The site on the sugar phosphatase YfbT, from Actinomycetes, posed a problem of mixed chemistry: a binder had to cover nonpolar side chains from strands and a helix while accommodating the acidic and basic groups around them. The binder was an antibody Fv, and a script chose substitutions to test on the best design so far, the incumbent. All structures and effects were computed, with none measured by experiment.

Target sequence: MKISAVLFDVDGVLLDSAGAHRRVWDAWSAARGLDPEKVWELTFGRRPEDTVRDVAAHLDPATERKTLDRLLAEEMGSIQPIEGAADLLNSLSGAPWAIVTSGARDFVEARFAATGLPLPAVRVYASDVRHAKPAPDCFTLAASRLGVPASECLVVEDAPAGIQAAVAAGCIAVGLTTTHTEDALAQARVCVASLADVRSLLTAYGVGAGGS

Starting Fv: VH: DVQLQESGPSLVKPSQTLSLTCSVTGDSITSRYWSWIRKFPGNRLEYMGFVSYDGSTFYNPSLKSRISITRDTSKNQYYLDLNSVTTEDTATYYCANLRRDYWGQGTLVTVSA VL: DIVLTQSPATLSVTPGNSVSLSCRASQSIIFRLHWYQQKSHESPRLLIKYVPLLASGIPSRFSGSGSGTDFTLSINSVETEDFGMYFCQQSEQEPHTFGGGTKLEIK

Structure prediction before any mutation:
Amino acid sequence: MKISAVLFDVDGVLLDSAGAHRRVWDAWSAARGLDPEKVWELTFGRRPEDTVRDVAAHLDPATERKTLDRLLAEEMGSIQPIEGAADLLNSLSGAPWAIVTSGARDFVEARFAATGLPLPAVRVYASDVRHAKPAPDCFTLAASRLGVPASECLVVEDAPAGIQAAVAAGCIAVGLTTTHTEDALAQARVCVASLADVRSLLTAYGVGAGGS
Amino acid sequence: DVQLQESGPSLVKPSQTLSLTCSVTGDSITSRYWSWIRKFPGNRLEYMGFVSYDGSTFYNPSLKSRISITRDTSKNQYYLDLNSVTTEDTATYYCANLRRDYWGQGTLVTVSA
Amino acid sequence: DIVLTQSPATLSVTPGNSVSLSCRASQSIIFRLHWYQQKSHESPRLLIKYVPLLASGIPSRFSGSGSGTDFTLSINSVETEDFGMYFCQQSEQEPHTFGGGTKLEIK
Repeated sequence: MKISAVLFDVDGVLLDSAGAHRRVWDAWSAARGLDPEKVWELTFGRRPEDTVRDVAAHLDPATERKTLDRLLAEEMGSIQPIEGAADLLNSLSGAPWAIVTSGARDFVEARFAATGLPLPAVRVYASDVRHAKPAPDCFTLAASRLGVPASECLVVEDAPAGIQAAVAAGCIAVGLTTTHTEDALAQARVCVASLADVRSLLTAYGVGAGGS
Repeated sequence: DVQLQESGPSLVKPSQTLSLTCSVTGDSITSRYWSWIRKFPGNRLEYMGFVSYDGSTFYNPSLKSRISITRDTSKNQYYLDLNSVTTEDTATYYCANLRRDYWGQGTLVTVSA
Repeated sequence: DIVLTQSPATLSVTPGNSVSLSCRASQSIIFRLHWYQQKSHESPRLLIKYVPLLASGIPSRFSGSGSGTDFTLSINSVETEDFGMYFCQQSEQEPHTFGGGTKLEIK
């Protein structure tokens, strides 16, 4: 068994964005008379339009996605990198890697630029797939774009739906316990508490060893 | 703090059933993988099996016809029954949850006439 | 079943010196190889969870290395509290199995 590439979720993995997302969803929910706690439970690892379909079937998901994106843009300055994200991504050097996110392209790219996180050539956004997590589509597409078998891709995820998607894609799933407990991420091959631990796992399998 | 405590007989006669209880305090046994592990004389460790949150079980194939692991969630306890014991079943028995690194103190069970 | 073969069976060491304990697996293991310490009259204590990751609260003089089938526990500058039994354990496949152990004793 070898690891030839790394696929990173963004929110809760590379960007510490849970607080900002919660405030956005709470504001959106309040304006629509929805229970914010119930709505929040349905957001983890999912595209905003899929959450809208589940909680407010009478609303147009595309229109509501635009509103949610605008609200999130107002939170841009509050979102910082997860501890160790820059160090980990810079340590990958020539190793193939990608981001795989349910987030909006423009927002994610602006946040990476503002924080100085390196942006990989291969990126899979919410709009690139028909079926969101827990379906495997996003990770399968990322592996295909990297030219690497899914079975040789290590996925770093913080949410149950993302872990399920990675497993369904045949990837090696690593759970990061930034937003969910290890029990919630039980389908992962291993759960770790930090990106420093992810770096240690990758180093043990020679990923990033060819840099500089 | 989480504590696991084994209880049961320290001496069992051959051909009888060895029955042990693990009492868990500080956490609920409705989480995953509540196990029994034994250490033989000579320091060999054997993973015997588990019961999980939904009542599902796994038993080591070396023991499968003799072992039963059950639970009582209202008492926060789980149990080992090992049937038809021989002197080769003499060991220190631990209840454990390896995912959370919980171990009981261990109880020595001697199988002797 | 995955067989874990530990060597040596016994290691005698003077405190302050460093040692390495070997665990060889009969099949390849991805991350799910662990190390335990067991002192006399105590329960096993997790040292390494998912080689090479050090478990919480374990001193940095302990380290785990290796991948595939060959794994090593290293103790840099052995202290008197380190003497006891050491076991590797795999959770790659059921049944989970332990190595036969290495006894670390004072020289």

Binder residues carry H: for the heavy chain or L: for the light chain, and target residues have no prefix. Numbering is sequential along each chain and follows no antibody scheme.

In the starting model, CDR-L1 lay against I3, L154, R189, V190, L201 and Y205, while CDR-L2 met V190 and the helix from D197 to A204. Salt bridges joined L:E92 to R189, L:K49 to E182 and H:R100 to D183.

## Variant 1: L:V51E

L:V51E put an acid in CDR-L2, where valine had only grazed L201. Against the target, it made for a better predicted binder and became the incumbent.

The glutamate also only grazed L201, while H:R32 gained a hydrogen bond to the backbone of D183. A small shift of the whole Fv may have contributed, but the local contacts did not explain the gain.

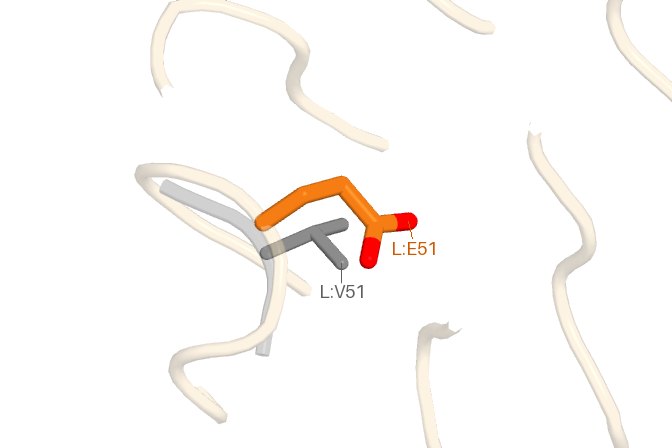
L:V51E is shown with the old side chain in gray and the new one in orange; target residues, blue in these close-ups, are too distant to be drawn here. Throughout, dashed lines are the polar contacts of just the one model drawn; the text goes by what most predictions agree on, which may be fewer bonds.

## Variant 2: L:Y50H

L:Y50H replaced a CDR-L2 tyrosine that rested on V190. Once it was introduced, the predicted interaction remained about as strong, and the incumbent stayed.

Histidine still packed on V190, so a smaller ring seemed sufficient. Elsewhere, H:R32 lost its hydrogen bond to D183 and its packing on A186, and L:R32 lost its bond to the A188 backbone, all without evident cost.

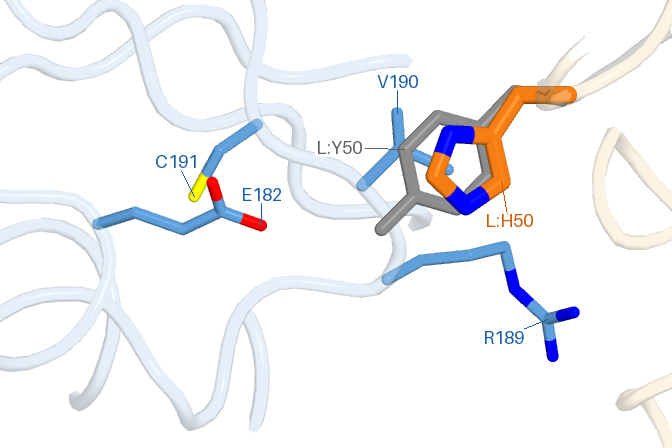
L:Y50H is shown with E182, R189, V190 and C191.

## Variant 3: L:F31W and L:L53W

Here L:F31W and L:L53W were examined together. In CDR-L1, L:F31 sat in a pocket formed by I3, L154, I172, R189, V190, L201 and Y205; in CDR-L2, L:L53 lay on D197 and L201. Predicted binding was greatly diminished, and the pair was dropped.

No reliable pose emerged. Either tryptophan could have been too bulky for its place, and the test did not separate them.

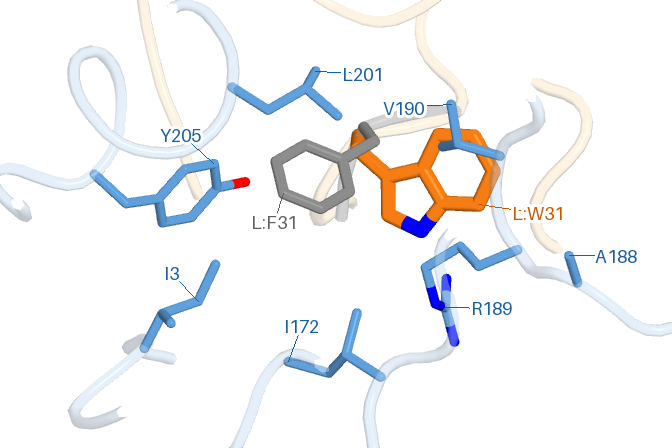
L:F31W is shown with I3, I172, R189, V190, L201 and Y205, with the variant laid onto the earlier design's pose.

## Variant 4: L:F31V

L:F31V put a small aliphatic side chain in place of the ring in that pocket. It made for a far worse predicted binder and was discarded.

The model could not place the Fv with confidence. Valine is short and branches next to the backbone, so it probably could not reach far enough into the pocket, despite being nonpolar.

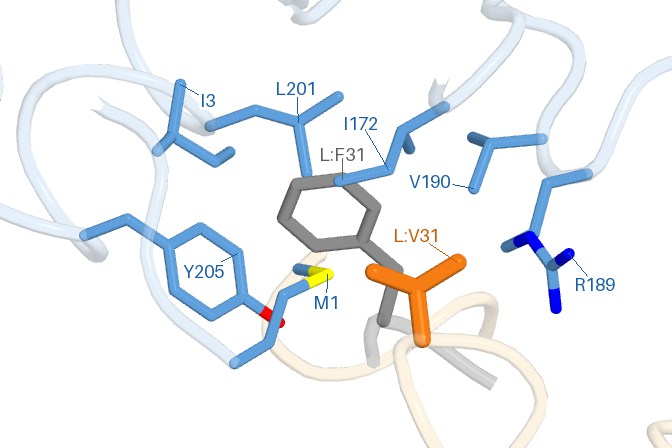
L:F31V is shown with M1, I3, I172, R189, V190, L201 and Y205.

## Variant 5: H:S31T and L:R32L

H:S31T altered a CDR-H1 serine that brushed D183. L:R32L removed a CDR-L1 arginine that hydrogen-bonded to the backbones of A188 and R189 and packed on R189, despite their like charges. Once both were introduced, the predicted interaction weakened, and neither was kept.

Threonine made no steady contact, and leucine retained only the packing on R189. L:I30 moved from R189 to Y205, and H:R32 lost its bond to D183. A nonpolar group beside exposed backbone may have been unfavorable, although the two substitutions were not separated.

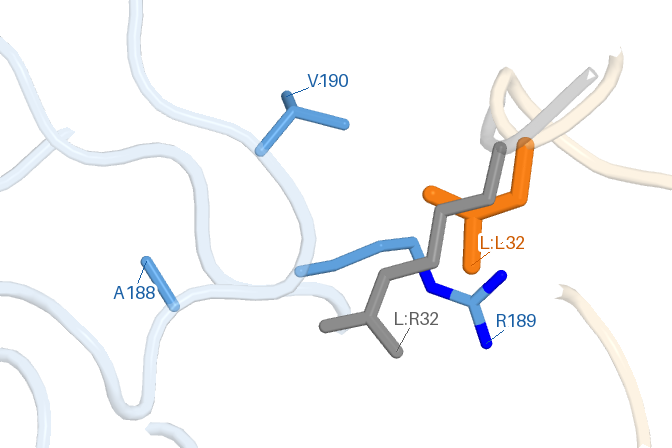
L:R32L is shown with A188, R189 and V190.

## Variant 6: L:F31L and L:Y50R

Here L:F31L and L:Y50R were examined, changing the phenylalanine in the pocket and the tyrosine on V190. Modelled binding was sharply diminished, so the incumbent stood.

The pose became uncertain. Leucine offered less surface than phenylalanine, while arginine brought a charge onto nonpolar V190 and toward R189. This pair alone could not show which change mattered.

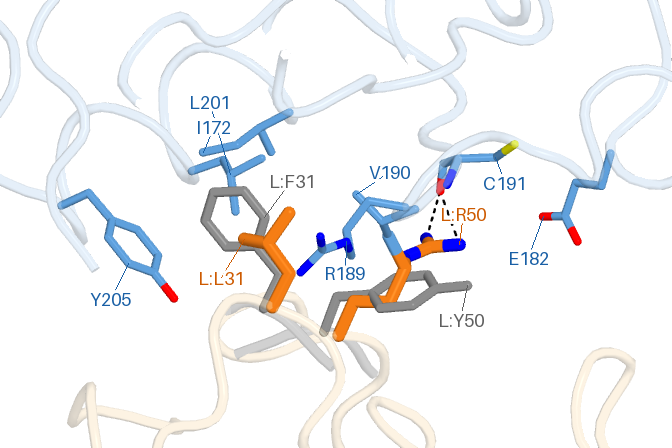
L:F31L and L:Y50R are shown with I172, E182, R189, V190, L201 and Y205.

## Variant 7: H:R32K and L:F31Q

H:R32K changed a CDR-H1 arginine that bonded to the D183 backbone and packed on D183 and A186, while L:F31Q replaced the pocket's ring with an amide. The pair made for a much poorer predicted binder and was rejected.

No dependable complex was obtained. Burying an amide among hydrocarbon side chains seemed the likelier penalty, since variant 2 had shed H:R32 contacts harmlessly, but the lysine was not tested alone.

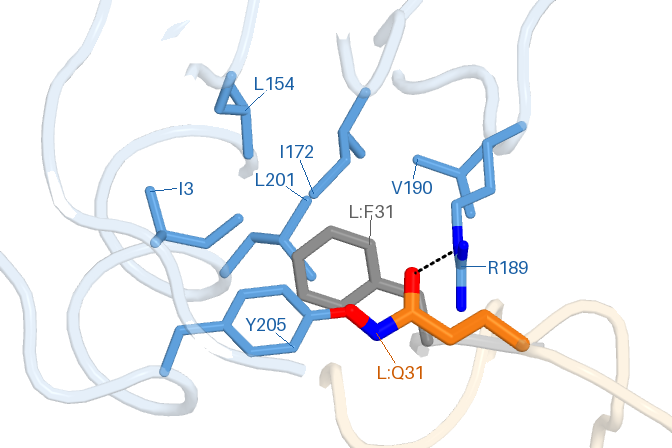
L:F31Q is shown with I3, L154, I172, V190, L201 and Y205.

## Variant 8: L:P52L and L:L53R

L:P52L and L:L53R changed neighbors in CDR-L2, where proline touched L201 and A204 and leucine touched D197 and L201. Once they were introduced, the predicted interaction weakened greatly, and both were dropped.

The Fv had no well-defined position. Arginine might in principle have paired with D197, but the two longer side chains perhaps crowded the helix. Neither could be singled out.

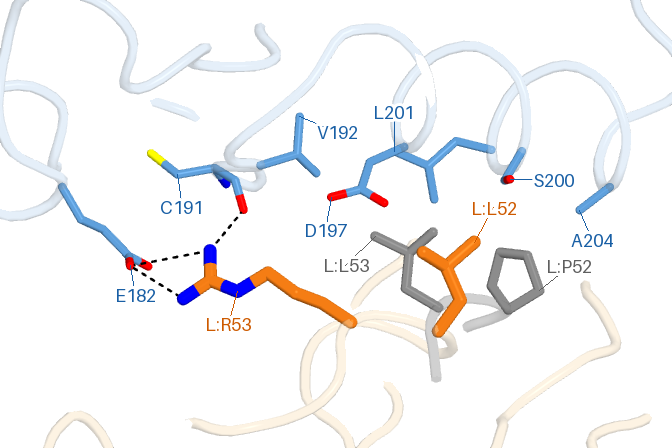
L:P52L and L:L53R are shown with V192, D197, S200, L201 and A204.

## Variant 9: L:R32N

Here L:R32N was examined, replacing the arginine that packed on R189 and bonded to the A188 and R189 backbones. Predicted binding was essentially unaffected, and the incumbent was retained.

Asparagine made only glancing contact with R189, and L:I30 gained packing on I172. Relief of the repulsion between arginines may have offset the lost hydrogen bonds. Their loss alone therefore seemed a poor explanation for variant 5.

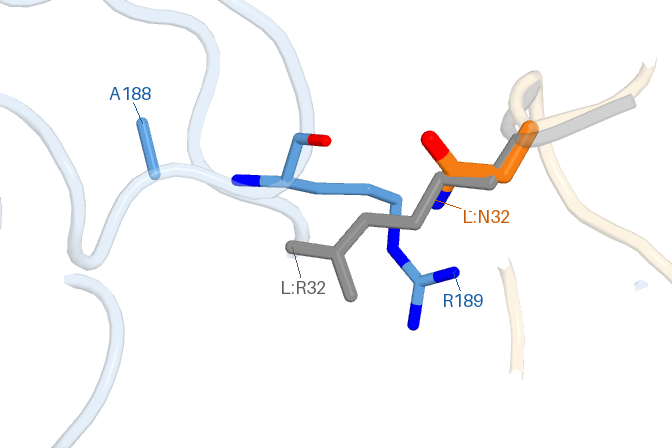
L:R32N is shown with A188 and R189.

## Variant 10: L:P52S and L:L53D

L:P52S and L:L53D put small polar groups where proline and leucine had covered D197, L201 and A204. Against the target, they made for a far worse predicted binder and were not kept.

No trustworthy pose resulted. Together they removed nonpolar cover from L201, and the aspartate would have faced the like charge of D197. Either effect could have contributed.

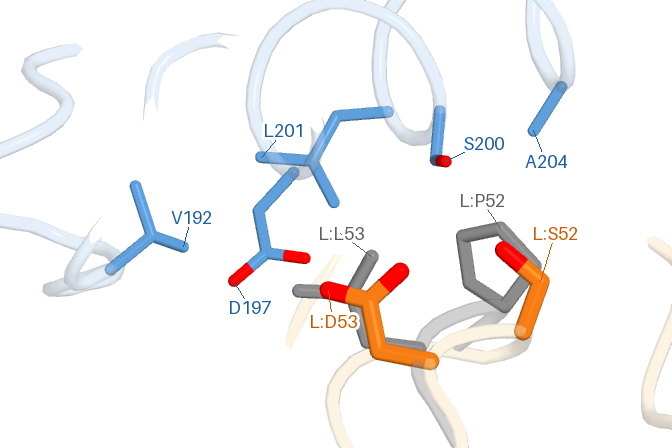
L:P52S and L:L53D are shown with D197, S200, L201 and A204, with the variant laid onto the earlier design's pose.

## Variant 11: L:F31H

L:F31H exchanged the phenyl ring among I3, L154, V190 and their neighbors for an imidazole. Once it was introduced, the computed interaction weakened severely, and the incumbent stayed.

The complex could not be modelled with confidence. A ring was evidently not enough, probably because the pocket offered few partners for histidine's polar nitrogens.

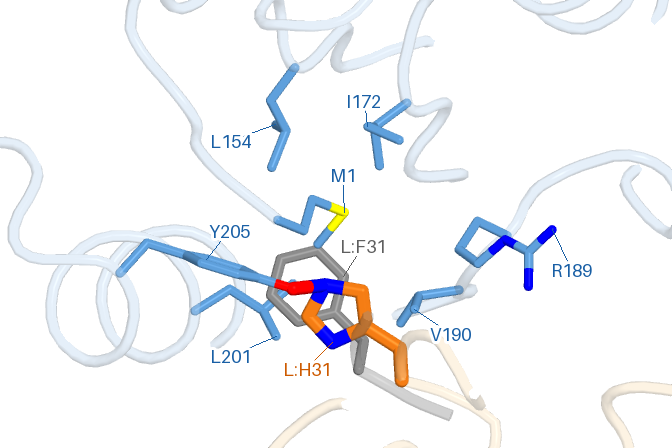
L:F31H is shown with L154, I172, R189, V190, L201 and Y205.

## Variant 12: L:R32F

Here L:R32F was examined, placing an aromatic ring where arginine had met A188 and R189. Predicted binding was greatly diminished, and the substitution was discarded.

There was no reliable pose to inspect. Taken with the asparagine and leucine variants, this suggested that the position preferred a polar side chain beside the target's backbone, and that a rigid, bulky one fitted especially poorly.

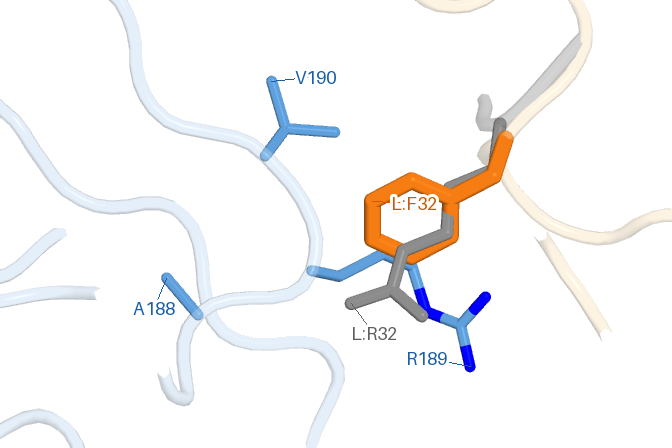
L:R32F is shown with A188, R189 and V190, with the variant laid onto the earlier design's pose.

## Variant 13: L:L53N and L:E92F

L:L53N replaced the leucine on D197 and L201, and L:E92F replaced the CDR-L3 glutamate that paired with R189. They made for a much weaker predicted binder and were rejected.

The placement of the Fv became uncertain. The variant gave up both nonpolar packing and a salt bridge, and the cost could not be divided between them.

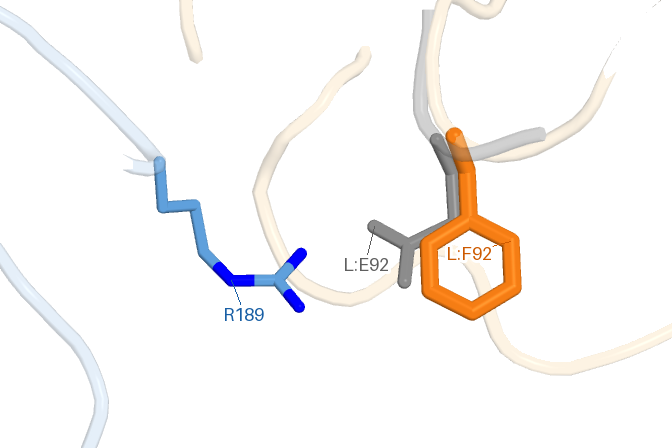
L:E92F is shown with R189, with the variant laid onto the earlier design's pose.

## Variant 14: L:L53Y

L:L53Y changed only the leucine resting on D197 and L201. Once it was introduced, the predicted interaction weakened sharply, and the incumbent stood.

No convincing pose was found, possibly because a long, rigid ring could not fit against the helix. This substitution showed that the position was sensitive by itself, so it may also have contributed in the earlier pairs that altered it.

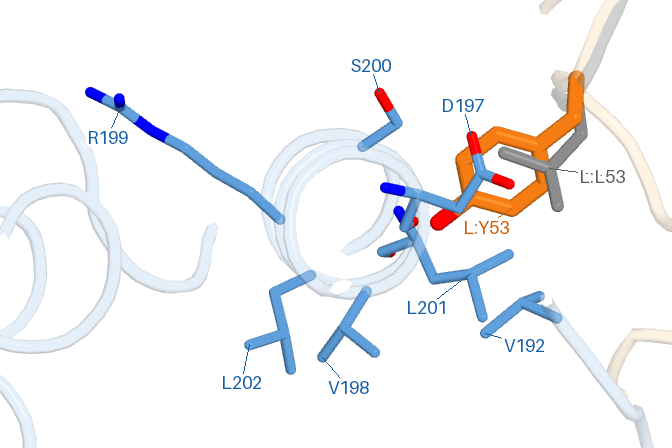
L:L53Y is shown with V192, D197, S200 and L201, with the variant laid onto the earlier design's pose.

## Variant 15: L:F31L and L:P52V

Here L:F31L and L:P52V were examined, changing the pocket phenylalanine and the proline on L201 and A204. Predicted binding was enhanced, and both were carried into the new incumbent.

Leucine packed on I3, V190, L201 and Y205, with a backbone hydrogen bond to Y205, but no longer met L154, I172 or R189. Valine kept the proline's contacts and added S200. The pocket thus accepted a nonaromatic side chain, perhaps because leucine reaches farther than valine while staying nonpolar.

Neither substitution could take sole credit. The contrast with variant 6 suggested that L:Y50R had been harmful there, or that leucine needed L:P52V alongside it.

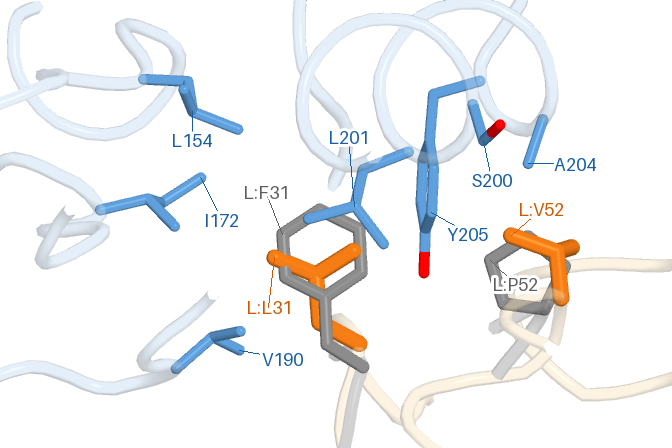
L:F31L and L:P52V are shown with L154, I172, V190, S200, L201, A204 and Y205.

## Variant 16: L:E92R

L:E92R reversed the charge of the glutamate that formed a salt bridge with R189. Against the target, it made for a far worse predicted binder and was dropped.

The arginine found no steady partner, probably because R189 repelled it. L:I29 lost its backbone bond to Y205, H:R100 switched from D183 to E182, H:R32 shifted from A186 to D183, and H:Y33 also packed on D183. The new heavy-chain contacts evidently did not compensate.

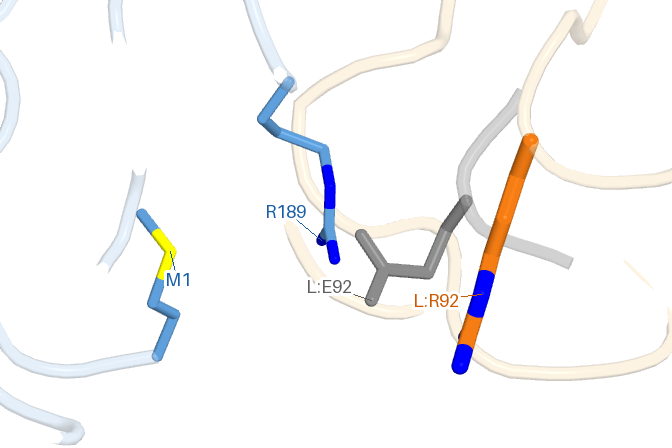
L:E92R is shown with M1 and R189.

## Variant 17: H:S31T

H:S31T added a methyl group to the serine that brushed D183. Once it was introduced, the predicted interaction persisted almost unaltered, and the incumbent was kept.

Threonine likewise skimmed D183, and the salt bridge from H:R100 to D183 disappeared without clear cost. This pointed to L:R32L as the likelier liability in variant 5, although the background had since changed.

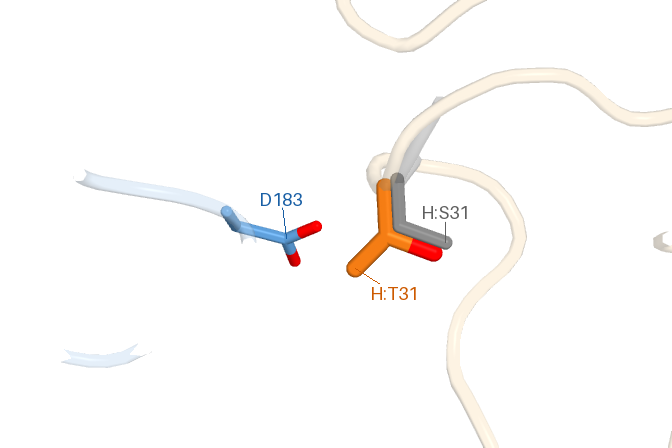
H:S31T is shown with D183.

## The final design

The best design was variant 15, carrying L:F31L, L:V51E and L:P52V. It was predicted to bind far better than the start, with a confidently modelled interface.

Final Fv: VH: DVQLQESGPSLVKPSQTLSLTCSVTGDSITSRYWSWIRKFPGNRLEYMGFVSYDGSTFYNPSLKSRISITRDTSKNQYYLDLNSVTTEDTATYYCANLRRDYWGQGTLVTVSA VL: DIVLTQSPATLSVTPGNSVSLSCRASQSIILRLHWYQQKSHESPRLLIKYEVLLASGIPSRFSGSGSGTDFTLSINSVETEDFGMYFCQQSEQEPHTFGGGTKLEIK

In its model, L:E51 packed on and hydrogen-bonded to Y205, contacts not seen when it was introduced. H:R99 paired with E182, and H:R100 with D183.

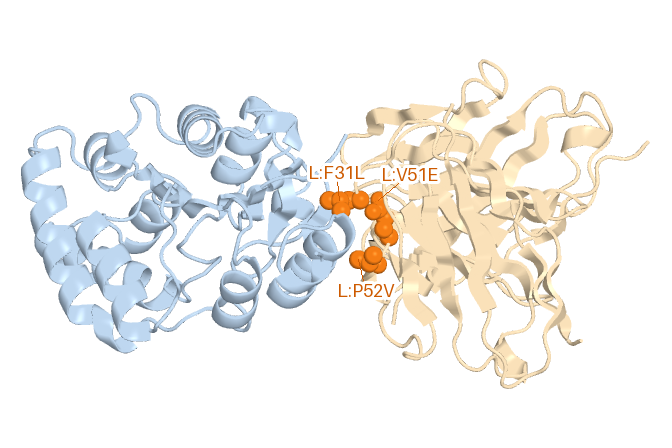
The final complex is shown with the target in pale blue, the binder in pale orange and the side chains that differ from the start as orange spheres.

## What the target wanted

The predictions favored a light-chain interface built on nonpolar side chains of moderate size. The pocket of I3, V190, L201 and Y205 took phenylalanine at L:31, or leucine when accompanied by L:V52. Along the helix, the preferred CDR-L2 combination was L:E51, compact L:V52 and L:L53, while V190 accepted tyrosine or histidine at L:50. Around R189, the models favored an acid at L:92 and a polar residue, arginine or asparagine, at L:32. Individual heavy-chain contacts near D183 appeared more dispensable.

The predictions argued against short or polar side chains at L:31, bulky nonpolar ones at L:32, tyrosine at L:53 and a positive charge at L:92. Tryptophan at L:31, arginine at L:50 and the other replacements of L:L53 fared badly only in pairs, so the case against each was less certain.